Researcher: The target is a TfoX N-terminal domain-containing protein from Magnetospirillum, possibly just one domain of it, and the binder is a nanobody.

Target: MSRKPKGPSSEDQAAAGLAHELFSDLGPIRMRRMFGGAGLYCGELFFAIILDGVLYLKGDGDSADDYRAAGSEAFTWHNPKTGKDVTMNFFTLPEDAVDDADRALDWGRVALAAAMRAGMRNGGR

Starting nanobody: QVQLVESGGGLVQAGGSLRLSCAASGFTYPIITAAWYRQAPGKEREWVAAINGAGDSTRYADSVKGRFTISRDNAKNTVYLQMNSLKPEDTAVYYCNVRTYSYSGTRLEYWGQGTQVTVSA

A model of the two together, with the target as the first chain:
Amino acid sequence: MSRKPKGPSSEDQAAAGLAHELFSDLGPIRMRRMFGGAGLYCGELFFAIILDGVLYLKGDGDSADDYRAAGSEAFTWHNPKTGKDVTMNFFTLPEDAVDDADRALDWGRVALAAAMRAGMRNGGR
Amino acid sequence: QVQLVESGGGLVQAGGSLRLSCAASGFTYPIITAAWYRQAPGKEREWVAAINGAGDSTRYADSVKGRFTISRDNAKNTVYLQMNSLKPEDTAVYYCNVRTYSYSGTRLEYWGQGTQVTVSA
């Protein structure tokens, strides 16, 4: 039985505020609600998510090693039906960005690059 | 203009040590990741170790963890791989790899030409 999405938690609202602070210099940031959280867009590029108060940046096969080298952790969901973990290409904000606004923007650009590559593979024109 | 030049390879007996260097120059954008890869004859290139641009986060392949140490000297713009307790299966060409992202988000990746490491039994 599906449930209606709940309104944003105070932790989700705090993460959204942080994301606007860190990434507004990339361009206009839009937020769209999703089950369990929110998606973040710069223009039409889906580049980040907020789940359970945690900000994750989009990655892909090209950038996953960059996030891992920076100590980021991939989002992993445990599927109770299969008993297996499903790892998504979304990564926690790297530690070198926490107290360094320019480094945070560098990682935002890494996420945008992954979003651009995803749009190109999906037949964008 | 961008150059990655590896050095420090050679022939060494099992149990020995080598230190590889990768001198990096000509970069316009901040380095996001520096890494070492290796390719043994007849095998695909494999990742060995990586270090972030700040130099404070490192990761290693399981096969080298505890024996190899990646580091960088930002003043010299040089990345190092200290290889200890070398084994014959470490024999490979070792490649330096650097990744940057332009301010518009373009991913730029660079490879050195490689340096041979040969570990004799």

Which site are we considering?

Modeller: A mostly helical surface, including target D62 to G71, D96 and R103 to R117. Every binding verdict here comes from assessing predicted structures, so neither structures nor outcomes are measured. Numbering runs sequentially along each chain, without an antibody scheme.

Researcher: Is predicted binding enhanced by the nanobody mutation I31Y?

Modeller: No, diminished. Neither version of this CDR1 residue gives a reliable pose, so contacts cannot explain why. The starting design remains the incumbent.

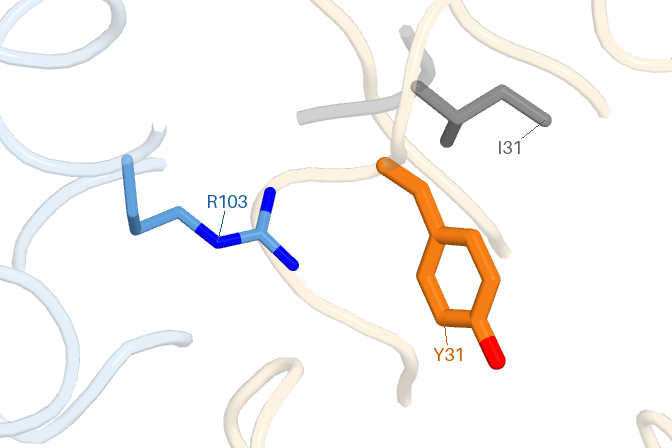
I31Y near target R103, with the old side chain gray, the new one orange and target residues blue. Throughout, dashed lines are the polar contacts of just the one model drawn; a bond that most other predictions lack is treated as absent in the text.

Researcher: Is S57P with T106I predicted to be better, worse or the same?

Modeller: Far better, and it becomes the incumbent. A credible pose appears, with P57 in CDR2 resting on target A70, while I106 in CDR3 makes no lasting contact. Proline may stiffen its loop, but the pair shares the credit.

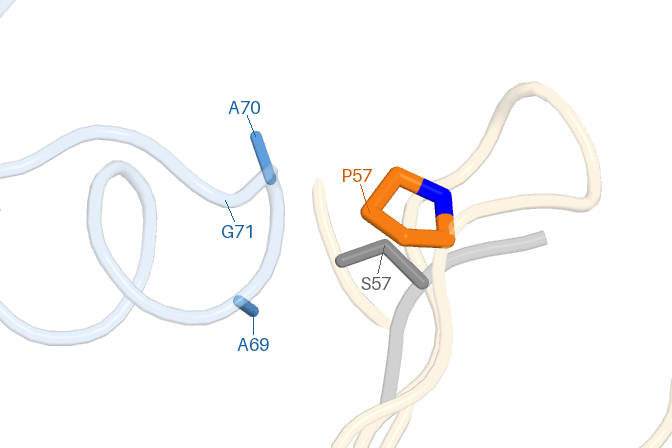
S57P with target A69, A70 and G71.

Researcher: Do G53L and G105L compromise predicted binding?

Modeller: Yes, severely. In the incumbent, G53 in CDR2 grazes target R103, and G105 in CDR3 grazes target R109, A113 and M116. With both leucines the pose becomes uncertain. Either could crowd the interface or restrict its loop.

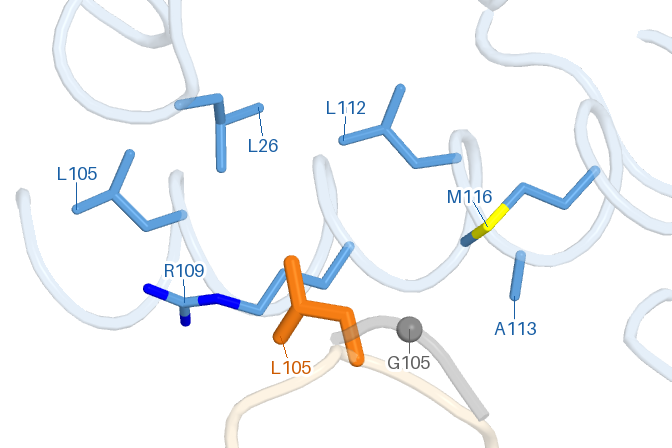
G105L laid onto the earlier pose, with target R109, L112, A113 and M116.

Researcher: Does G105F enhance predicted binding?

Modeller: Yes, and we keep it. Where glycine hardly reaches, phenylalanine lies against target R109, L112, A113 and M116, and binder Y101 also meets R109. The ring probably covers a largely nonpolar patch. Since there is room here, G53L looks the likelier problem in the previous step.

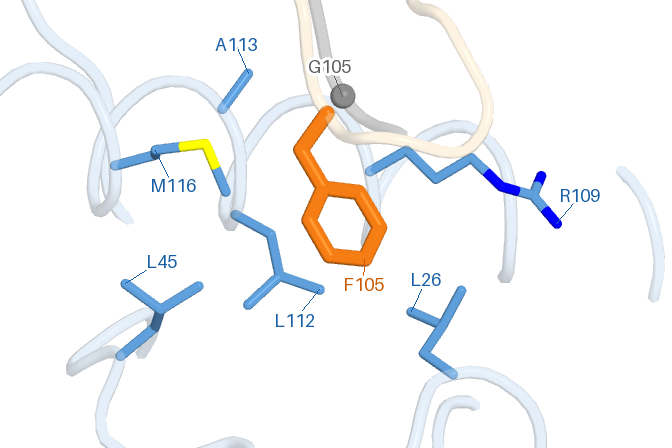
G105F with target R109, L112, A113 and M116.

Researcher: How does I32L with S104A compare with the incumbent?

Modeller: Far worse in the prediction, with no dependable pose. I32 in CDR1 nestles among target D66, D106, W107 and V110, its backbone hydrogen-bonding to target R103, whereas S104 in CDR3 only brushes target M116. Leucine's different branching may fit poorly, though neither mutation is isolated.

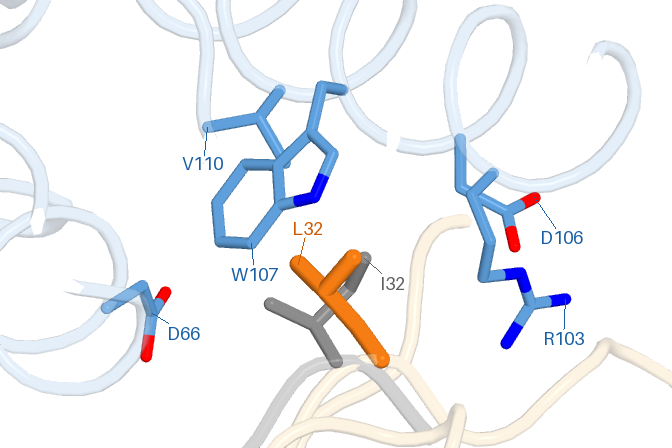
I32L with target D66, R103, D106, W107 and V110.

Researcher: Is modelled binding compromised by A50L with Y101G?

Modeller: Yes, heavily, and the pose is no longer trustworthy. A50 in CDR2 just reaches target A69. Y101 in CDR3 hydrogen-bonds to target D66 and leans on D66, R109, V110 and A113. Glycine removes that whole side chain, a plausible cause, although leucine could also crowd its neighbours.

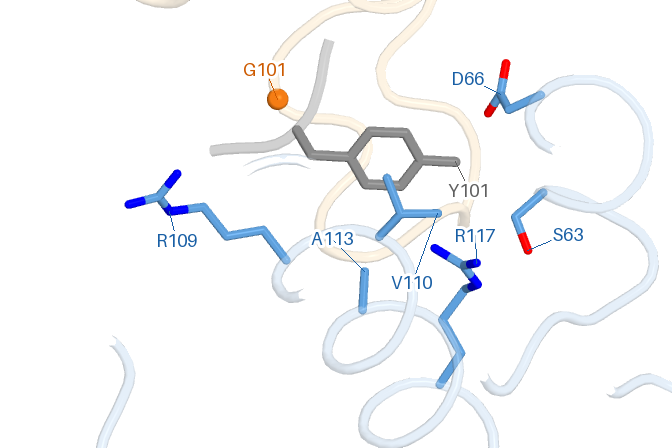
Y101G laid onto the earlier pose, with target D66, R109, V110 and A113.

Researcher: Is A54T expected to enhance binding?

Modeller: No, it is greatly diminished. Alanine in CDR2 sits against target D96. Threonine hydrogen-bonds to D96 and touches target R103, while binder Y101 loses contact with target R109. The branched side chain may nudge the binder out of position, so an added hydrogen bond need not help.

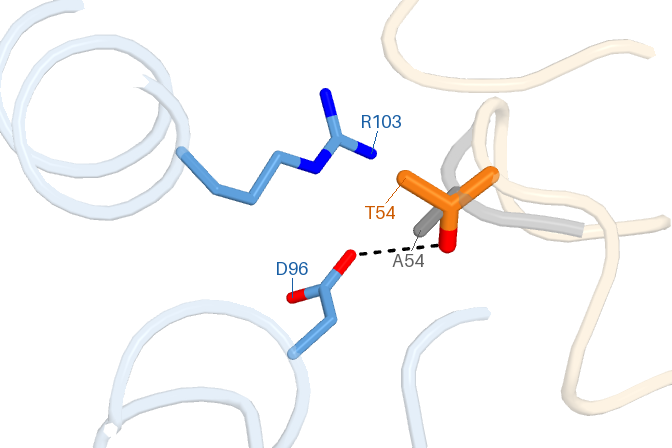
A54T with target D96 and R103.

Researcher: Is N52V with R107Y predicted to be better, worse or the same?

Modeller: Far worse, with no convincing pose. N52 in CDR2 touches target A70 and hydrogen-bonds to target D96 and R103. Binder R107 in CDR3 forms a salt bridge with target D66, lies against D62 and hydrogen-bonds to its backbone. Valine's side chain cannot hydrogen-bond and tyrosine lacks the charge, so either loss could matter.

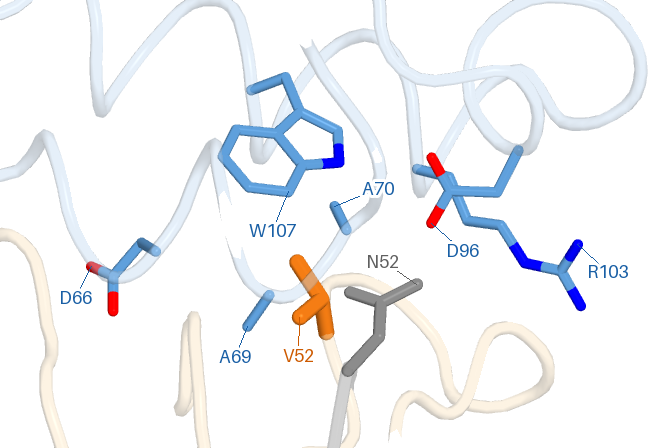
N52V with target A70, D96 and R103.

Researcher: Does R99G compromise predicted binding?

Modeller: Yes, badly. R99 in CDR3 rests on target D66 and forms a salt bridge with it, while glycine makes no stable contact. Binder Y101 and R107 also lose their packing against target R109 and D62, respectively. The arginine seems both to complement the acid and to support its loop.

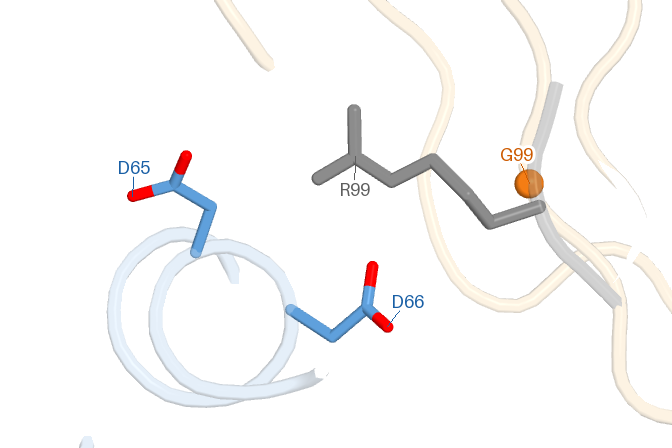
R99G with target D65 and D66.

Researcher: Do P57S and F105L enhance modelled binding?

Modeller: No, they diminish it. Serine still touches target A70 and adds a hydrogen bond to the backbone of A69, and leucine covers the same patch as phenylalanine. However, binder N52 loses its hydrogen bond to target R103, binder Y101 packs less well against target D66 and R109, and binder D56 approaches the like-charged target D96. Either mutation might cause this shift.

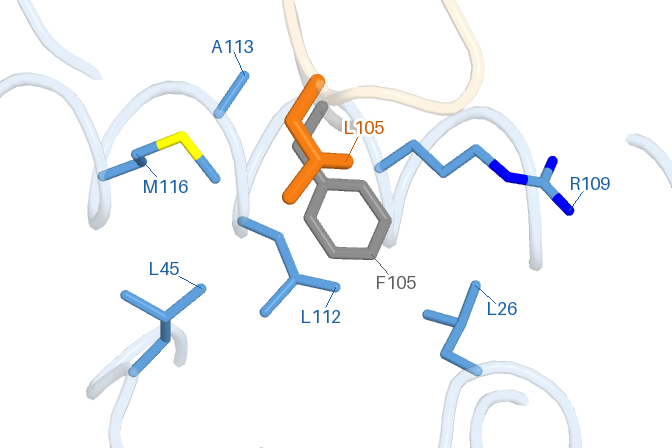
F105L with target R109, L112, A113 and M116.

Researcher: Where does D56S with L108Y stand against the incumbent?

Modeller: It is predicted to be better, and takes over. Neither position 56 in CDR2 nor 108 in CDR3 steadily touches the target, before or after, so contacts don't explain the gain. Removing an acid near target D96 might ease repulsion, but the tyrosine could equally contribute.

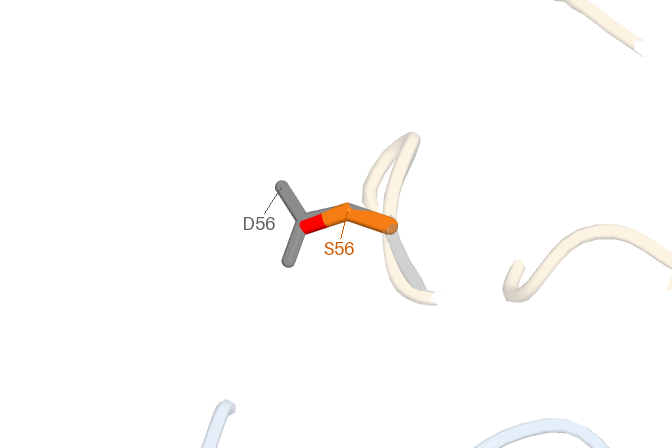
D56S, with no target residue close enough to be drawn.

Researcher: Does I31K compromise predicted binding?

Modeller: Yes, severely, leaving no reliable pose. I31 hydrogen-bonds to target R103 through its backbone, which lysine could do in principle. Since uncharged tyrosine also fares worse here, isoleucine's shape may help position CDR1.

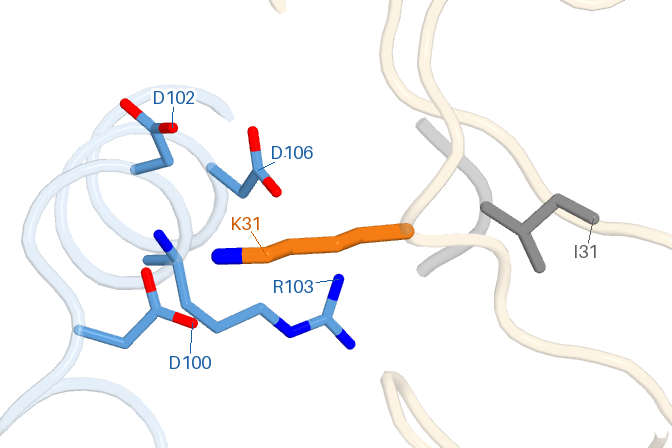
I31K laid onto the earlier pose, with target D100, D102, R103 and D106.

Researcher: Is predicted binding enhanced by N52D with P57E?

Modeller: No, sharply diminished, and the pose becomes doubtful. Both original residues touch target A70, and N52 links target D96 and R103. Aspartate lacks asparagine's hydrogen-bond donor, and both new acids could be repelled by D96, though their effects can't be separated.

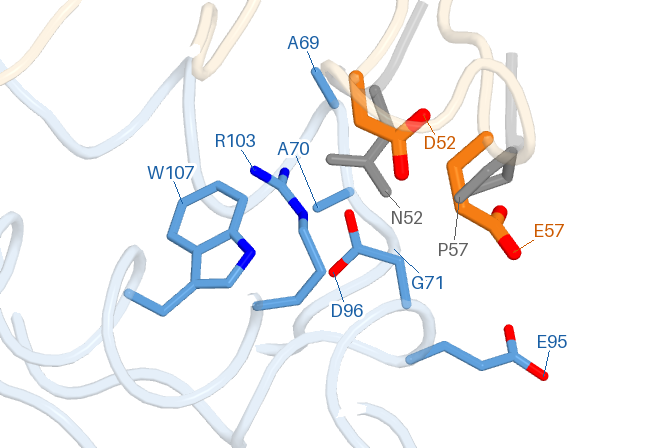
N52D and P57E with target A70, E95, D96 and R103.

Researcher: Is Y101V expected to be better, worse or the same?

Modeller: Worse. Valine touches target R109 and V110 but gives up tyrosine's contact with A113 and its packing and hydrogen bond at D66. Binder R99 now presses on D66, while binder R107 loses its salt bridge there. Tyrosine probably suits this spot by spanning nonpolar and acidic surface.

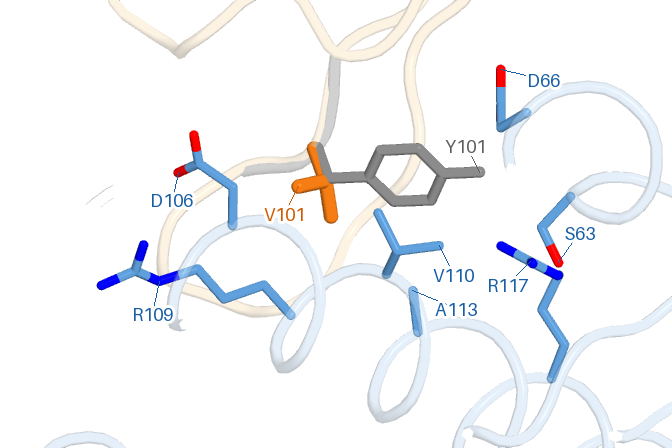
Y101V with target D66, R109, V110 and A113.

Researcher: Does G53M compromise modelled binding?

Modeller: Yes, greatly. Methionine lies against target R103, which glycine only skims, but both binder N52 and the backbone of binder I32 lose their hydrogen bonds to that arginine. Bulk here seems to disturb R103, which also fits the earlier result with G53L.

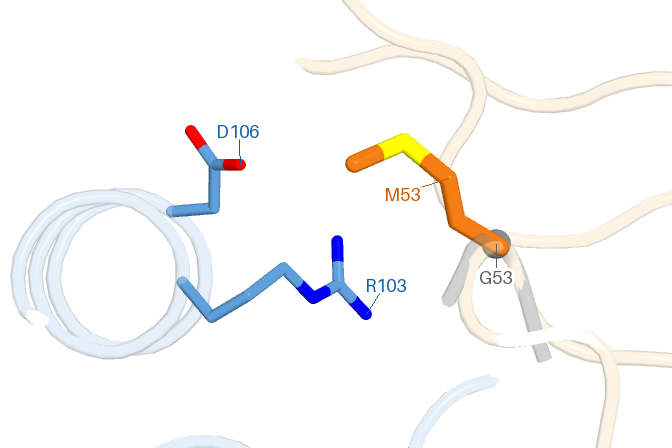
G53M with target R103 and D106.

Researcher: Which design is best overall?

Modeller: The one carrying D56S, S57P, G105F, T106I and L108Y. It is predicted to bind far better than the start, and its modelled interface is confident.

Final nanobody: QVQLVESGGGLVQAGGSLRLSCAASGFTYPIITAAWYRQAPGKEREWVAAINGAGSPTRYADSVKGRFTISRDNAKNTVYLQMNSLKPEDTAVYYCNVRTYSYSFIRYEYWGQGTQVTVSA

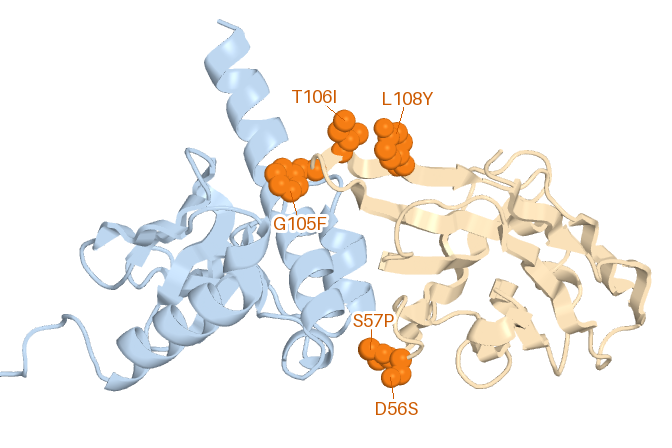
The final complex, with the target pale blue, the binder pale orange and side chains that differ from the start as orange spheres.

Researcher: What does this target want from a binder?

Modeller: The predictions favor surrounding target D66 with positive charges and hydrogen-bond partners, supplied by binder R99, R107, T33 and Y101. They favor a large hydrophobic side chain, such as binder F105, over target R109, L112, A113 and M116. Binder I32 fits against target W107 and V110, N52 links target D96 and R103, and P57 covers target A70, although those three binder residues are only ever changed alongside others.

The predictions also favor keeping binder I31, whose backbone meets target R103, and leaving G53 and A54 small. They disfavor shortening R99 or Y101 and, more tentatively, placing acids in CDR2 near target D96.